The target was integrase.

Target sequence: MNLPELPGGHRWEITATKSYGYARVVAKIKKGWRTKSEGRSYPDIWGVEEATKRAVNQAHESFMFNPEQVQKRIDAFLDPQLDS

Starting binder sequence: SEAEELLREFLSLFERAATMSPSEFKSEMQRVARRARRVAAKSSGSPSVEVTAKYTDPEDDNPFELTFPLRGARRRQ

Predicted starting complex, target first:
């Protein structure tokens, strides 16, 4: 399982929760105290590894197509210093 | 990367939690947390992954939650 690389200042936060008859994996992309995007999946349906991959992919796709992040990636492409 | 290996190890424990005693599970999760702290102590810079483990069993009134930051080798593009 590979975590996609993120622009500077961003990080992954992955939470796995299990309760009676219930399990969930939540993947978040965060910057500082803000959550930029979130994905979730259910290990009871997919197994832990596949659920984690699905949650990560969901969060990353949401992050990449978030208008704010799209603009930042365009800006970083045009001016790499912004990505430092 | 080492952060991805730690995450896989944590998720493996999470999946096996139902077959472990509560004390055995807590012991194994503490081991993973100590390793993650050692990895973080060797790194300078912000963590690239934070892992939160939450385990709640309705038949056990002592919910378990552990959050630890992981530092990875985040390279500039």

All structures and outcomes here were computed, and none has been checked by experiment.

Following S48->A, the target was predicted to be bound about as well as by the starting design, our initial baseline. That design could not be placed reliably on the target, so S48, in the binder's first strand, had no contacts to compare. In the variant, A48 formed a backbone-to-backbone hydrogen bond with target W12. Such a bond does not require the serine hydroxyl, and it came with no overall advantage. Serine was retained.

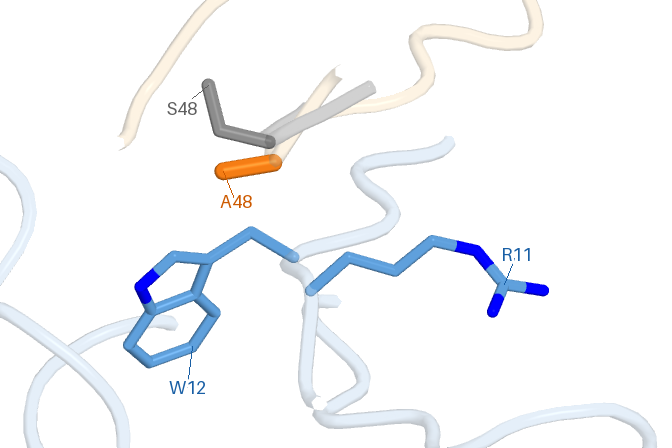
S48->A near target R11 and W12, with the old side chain in gray, the new one in orange and target residues in blue. Throughout, dashed lines are the polar contacts of just the one model drawn; only those that persist from model to model count as bonds in the text.

Once Y55->H was made, the modelled interaction was undermined. The mutation put a smaller, more polar ring in the binder's first strand. With neither version settling into a dependable position on the target, contacts could not explain the loss, and tyrosine stayed.

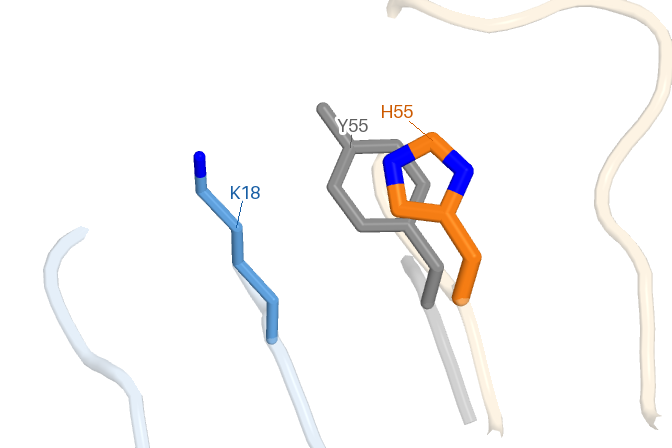
Y55->H shown with target K18.

The F14->E variant was predicted to bind less strongly than the baseline. Here a large hydrophobic ring in the binder's first helix gave way to a negative charge. Glutamate is costly to bury, which may have mattered, but the binding arrangement was uncertain both before and after. The mutation was dropped.

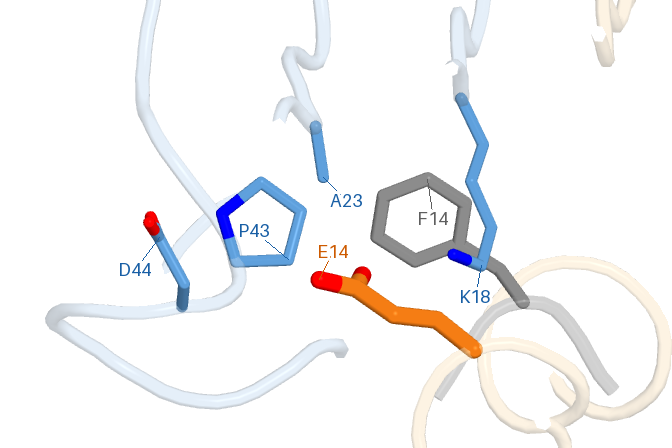
F14->E with target K18, A23, P43 and D44, the old binder superimposed on the new pose.

Predicted binding after P58->L remained comparable. Replacing this loop proline with leucine should loosen the backbone and add a larger hydrophobic side chain, yet the binder still found no well-defined place on the target. The starting design remained the baseline.

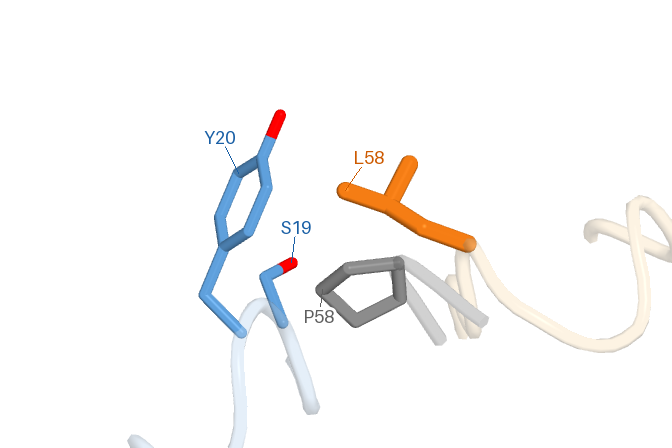
P58->L with target S19 and Y20, the old binder superimposed on the new pose.

Following D61->G, the target was expected to be bound far better than by the baseline. The binder now had a defined position, with the backbone of G61, in its second strand, hydrogen-bonded to target Y20. Glycine has no side chain and can adopt backbone angles that other residues find difficult. That freedom, or the removal of a negative charge, may have let this stretch settle against the target.

D61->G was carried forward. In this new baseline, the binder's first strand paired with a target strand, while its first helix laid hydrophobic side chains against the target.

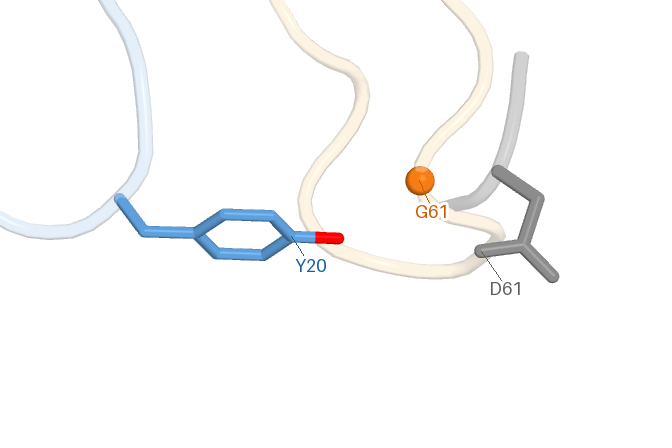
D61->G shown with target Y20.

Once S48->I was made, the predicted interaction was weakened. In the baseline, S48 shared a backbone hydrogen bond with target W12. Isoleucine lost that bond and only grazed target R11 and W12. Since alanine had been tolerated, though in the starting design, the likelier problem was a bulky, branched side chain disturbing the end of the strand pairing. Serine was kept.

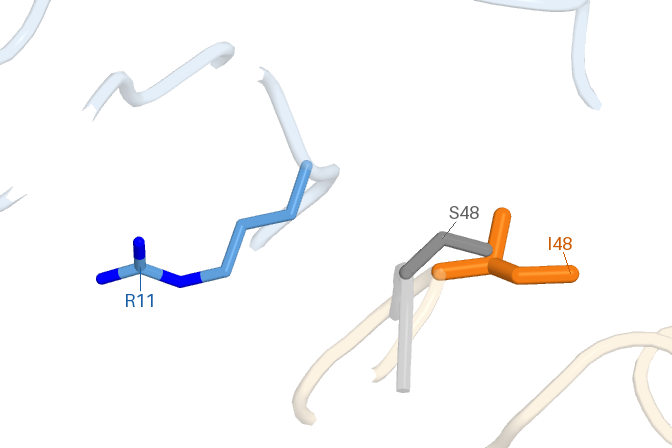
S48->I shown with target R11.

The F10->Y variant was computed to bind far less strongly than the baseline. F10, in the first helix, had rested against target A16, whereas the variant could no longer be docked with any certainty. Tyrosine adds just a hydroxyl, but that group needs both room and a hydrogen-bond partner, and a snug nonpolar site may have offered neither. The baseline was unchanged.

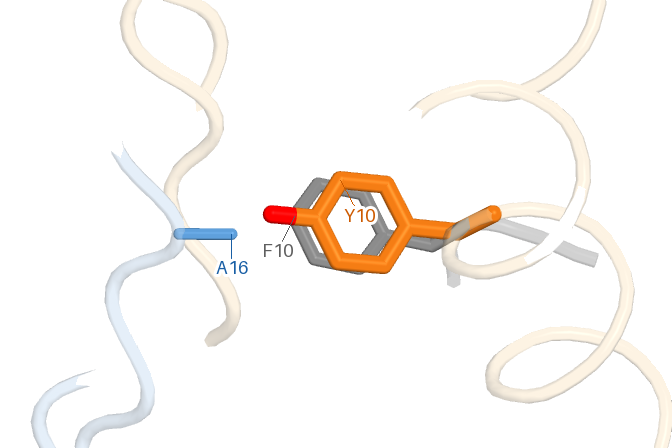
F10->Y shown with target A16.

Predicted binding after L11->N deteriorated sharply. L11 had reached from the first helix to V48 and T52 on a target helix, and with asparagine the binder's placement became unreliable. The two side chains are similar in size, so the loss probably came from putting a polar amide against nonpolar surface. Asparagine also suits a helix less well. Leucine stayed.

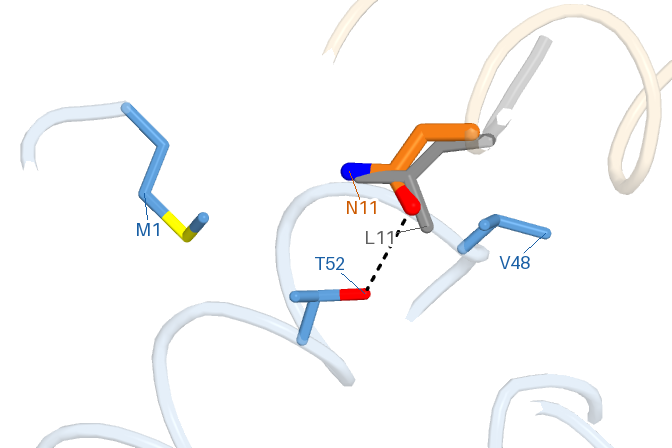
L11->N shown with target M1, V48 and T52.

Following E50->D, the target was predicted to be bound far worse than by the baseline. E50, in the first strand, had made backbone hydrogen bonds with target W12 and I14 while lying close to the like charge of target E13. Aspartate kept those bonds and avoided the close approach, and binder R8 even gained a salt bridge with target E49. The contacts therefore did not explain the result. Aspartate's poor fit to strand geometry is one possible cause. The variant was set aside.

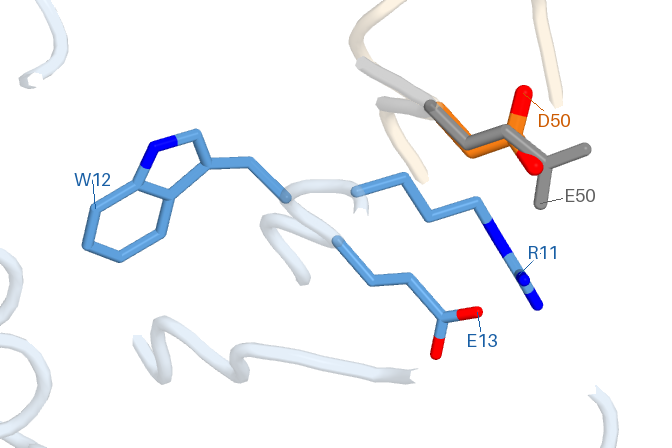
E50->D shown with target R11, W12 and E13.

Once D60->A was made, the modelled interaction was severely undermined. D60 sat in a binder loop and only brushed target Y20, yet without it the binder had no dependable position. So slight a contact could hardly account for this. Aspartate often stabilizes turns by hydrogen-bonding to nearby backbone, and it may have been shaping the loop beside G61. It was retained.

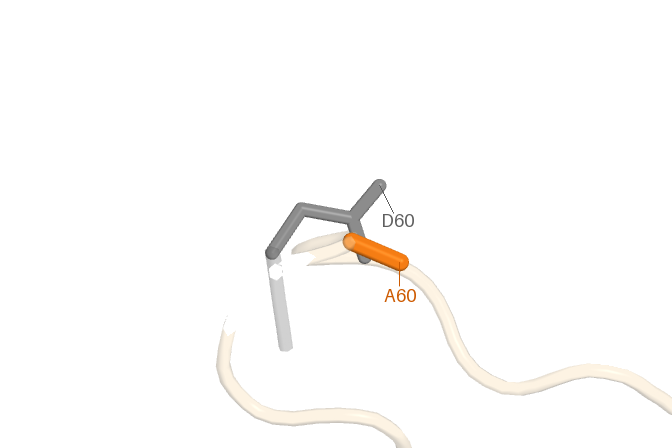
D60->A, with no target residue near enough to be drawn.

The F14->L variant was expected to bind far less strongly than the baseline. From the first helix, F14 had spanned A16, T17 and K18 on the target strand and V48 on the target helix. With leucine, no reliable arrangement of the complex emerged. Hydrophobicity alone was apparently insufficient, and the broad aromatic ring may have been needed to cover both surfaces. Phenylalanine stayed.

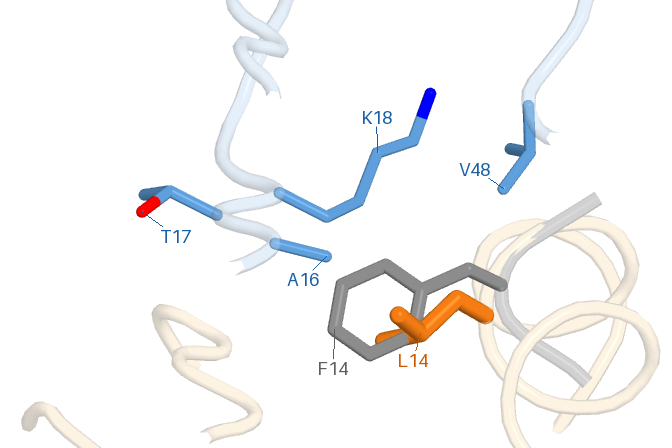
F14->L shown with target A16, T17, K18 and V48.

Predicted binding after D60->S deteriorated greatly. The faint contact between this loop position and target Y20 disappeared, and serine made no lasting contact of its own. Serine can hydrogen-bond, but it fared poorly just as alanine had. Together the two variants suggested that the charge or shape of aspartate mattered, perhaps within the binder itself. D60 was kept.

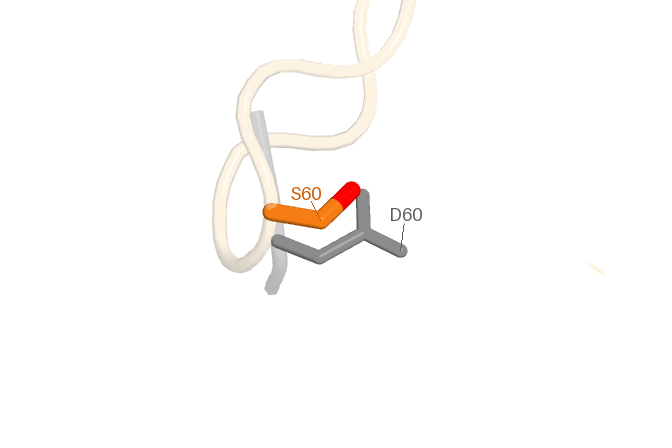
D60->S, with no target residue close enough to appear.

Following A18->D, the target was predicted to be bound better than by the baseline. A18, in the binder's first helix, had made no persistent contact with the target. Aspartate formed a salt bridge with target K18, the lysine that binder F14 also leaned against. The gain plausibly came from pairing opposite charges at the rim of the hydrophobic contact, with no existing contact to give up at that position. A18->D joined D61->G in the baseline.

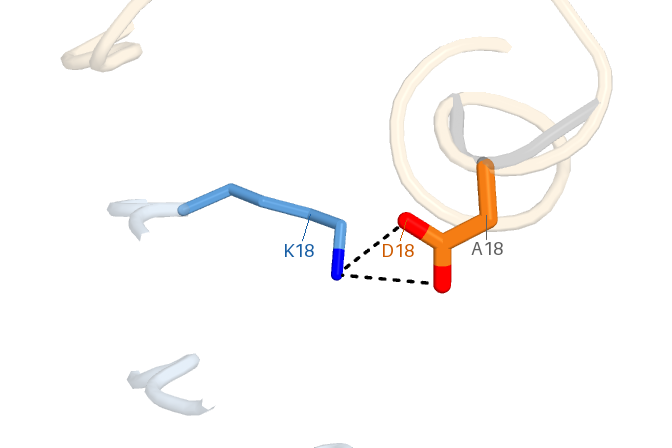
A18->D shown with target K18.

Once V49->I was made, the computed interaction was strengthened. V49, in the first strand, had touched target L3 and W12, while isoleucine touched only L3, so the improvement was not a matter of reaching more residues. Isoleucine keeps the branching that suits a strand and adds a carbon, which may have filled the space beside target L3 more closely. The baseline now carried D61->G, A18->D and V49->I.

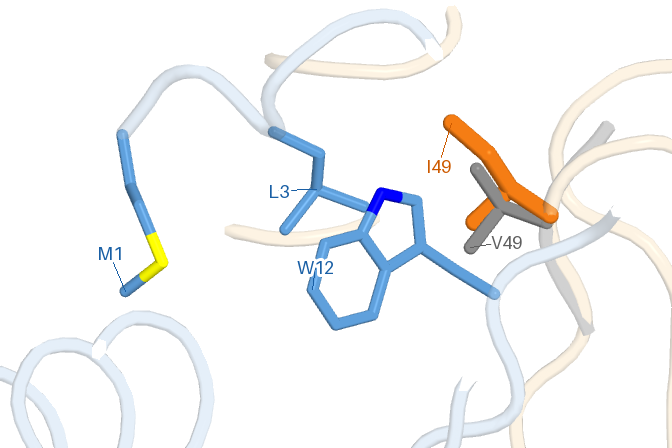
V49->I shown with target M1, L3 and W12.

The F10->I variant was predicted to bind less strongly than the baseline. Isoleucine lost the contact that F10 had made from the first helix to target A16. Elsewhere, binder L7 came against target I14 and binder I49 against target W12, but these additions did not compensate. Taken with the tyrosine result, this suggested a site that suited the reach of a ring with no polar tip. Phenylalanine was retained.

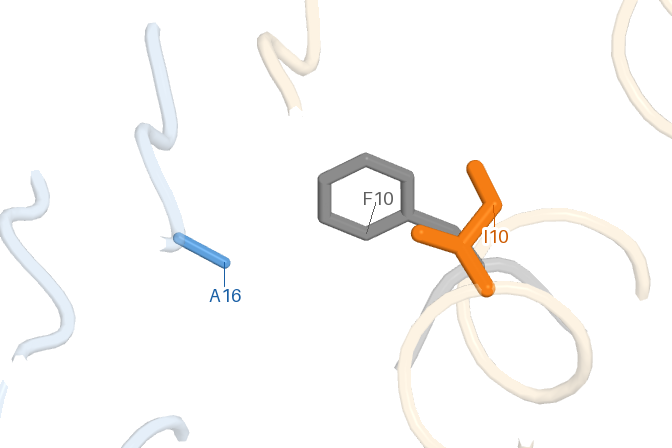
F10->I shown with target A16.

Predicted binding after P58->D deteriorated substantially. Both proline and aspartate made only glancing contact with target Y20 from the loop, and the differences lay elsewhere. Binder E50 gained a salt bridge with target R11, and binder Y55 met target K18. Meanwhile, the first helix lost the contacts of L7 with target L3 and A17 with target K18, along with the hydrogen bond from E15 to the backbone of target V48.

Another negative charge in an already acidic loop may have shifted the binder at the expense of its helix contacts. Leucine had been neutral here, albeit before the binder had a defined position, so proline itself was not shown to be essential. The baseline stood.

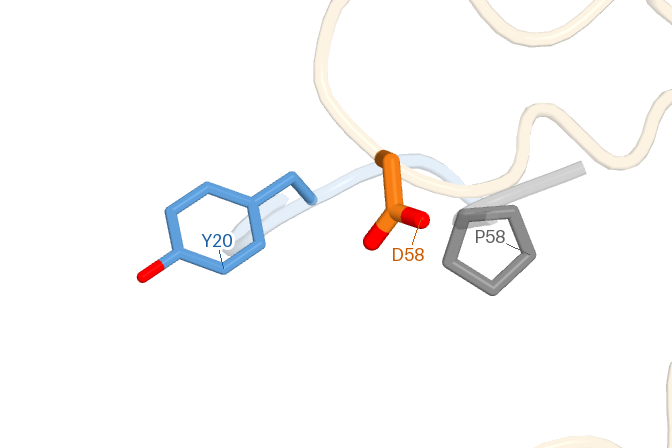
P58->D with target Y20, the old binder superimposed on the new pose.

Following F14->K, the target was expected to be bound far worse than by the baseline. The ring that had covered target A16, T17, K18 and V48 was gone, and the binder's position became uncertain. Lysine would bring a flexible, positive side chain to a largely nonpolar patch beside target K18. Glutamate had also fared poorly, so losing the ring probably mattered whichever charge replaced it. The mutation was discarded.

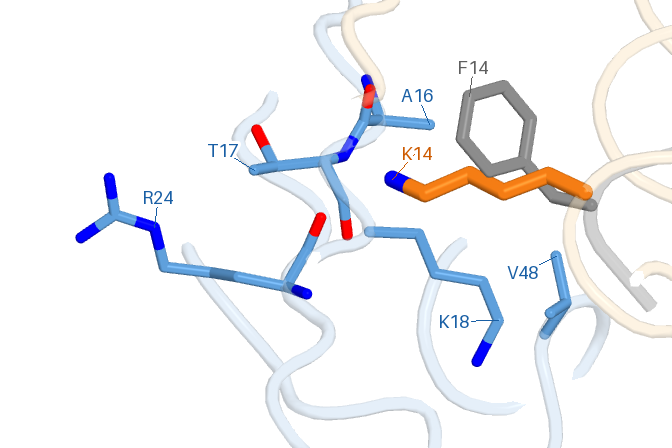
F14->K with target A16, T17, K18, R24 and V48, the variant superimposed on the earlier design's pose.

Once F14->L was made again, now alongside D18 and I49, the predicted interaction was weakened, though by a smaller margin than before. Leucine kept the contacts with target A16 and V48 but lost those with T17 and K18, and a new contact between binder Y55 and target K18 did not make up for them. The intervening mutations may have helped hold the binder in place, but leucine still covered less of the patch. F14 stayed.

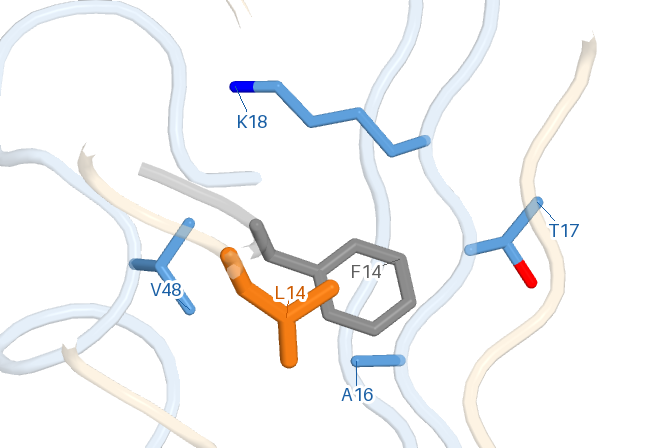
F14->L in the updated baseline, shown with target A16, T17, K18 and V48.

The best design overall combined A18->D, V49->I and D61->G. It was predicted to bind far better than the starting design, with a confidently modelled interface.

Final binder sequence: SEAEELLREFLSLFERADTMSPSEFKSEMQRVARRARRVAAKSSGSPSIEVTAKYTDPEDGNPFELTFPLRGARRRQ

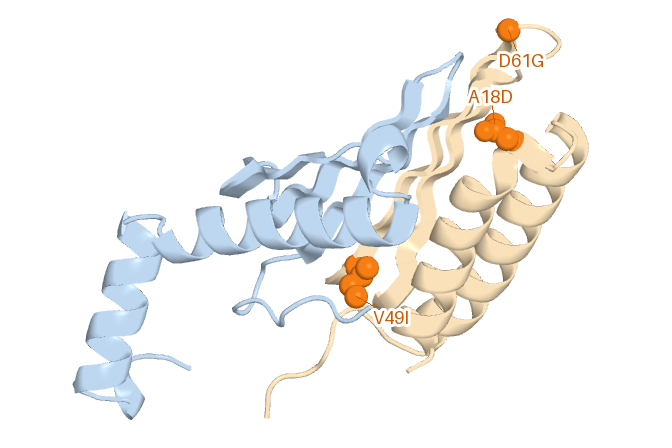
The whole final complex, with the target in pale blue, the binder in pale orange and the side chains that differ from the start as orange spheres.

For this target, the predictions favored a binder that paired a strand with the target's strand and laid a helix alongside. Binder S48, E50, T52, K54 and T56 made backbone hydrogen bonds along target W12, I14, A16 and K18. This strand did best with a small residue at 48, isoleucine at 49 against target L3, and glutamate rather than aspartate at 50, despite the nearby target E13.

On the binder's helix, the models preferred phenylalanine at 10 against target A16, leucine at 11 against target V48 and T52, and phenylalanine at 14 spanning the target's strand and helix. At the rim, they favored aspartate at 18 to pair with target K18. Near target Y20, they favored glycine at binder position 61 and aspartate at 60. Other contacts, including binder E15 with target V48 and binder R71 with target E5, were present but never tested by mutating those residues.

The predictions argued against polar or charged replacements at binder positions 10, 11 and 14, smaller aliphatic substitutes for either phenylalanine, a bulky branched residue at 48, and aspartate at 58. They also favored leaving D60 in place, even though it scarcely reached the target.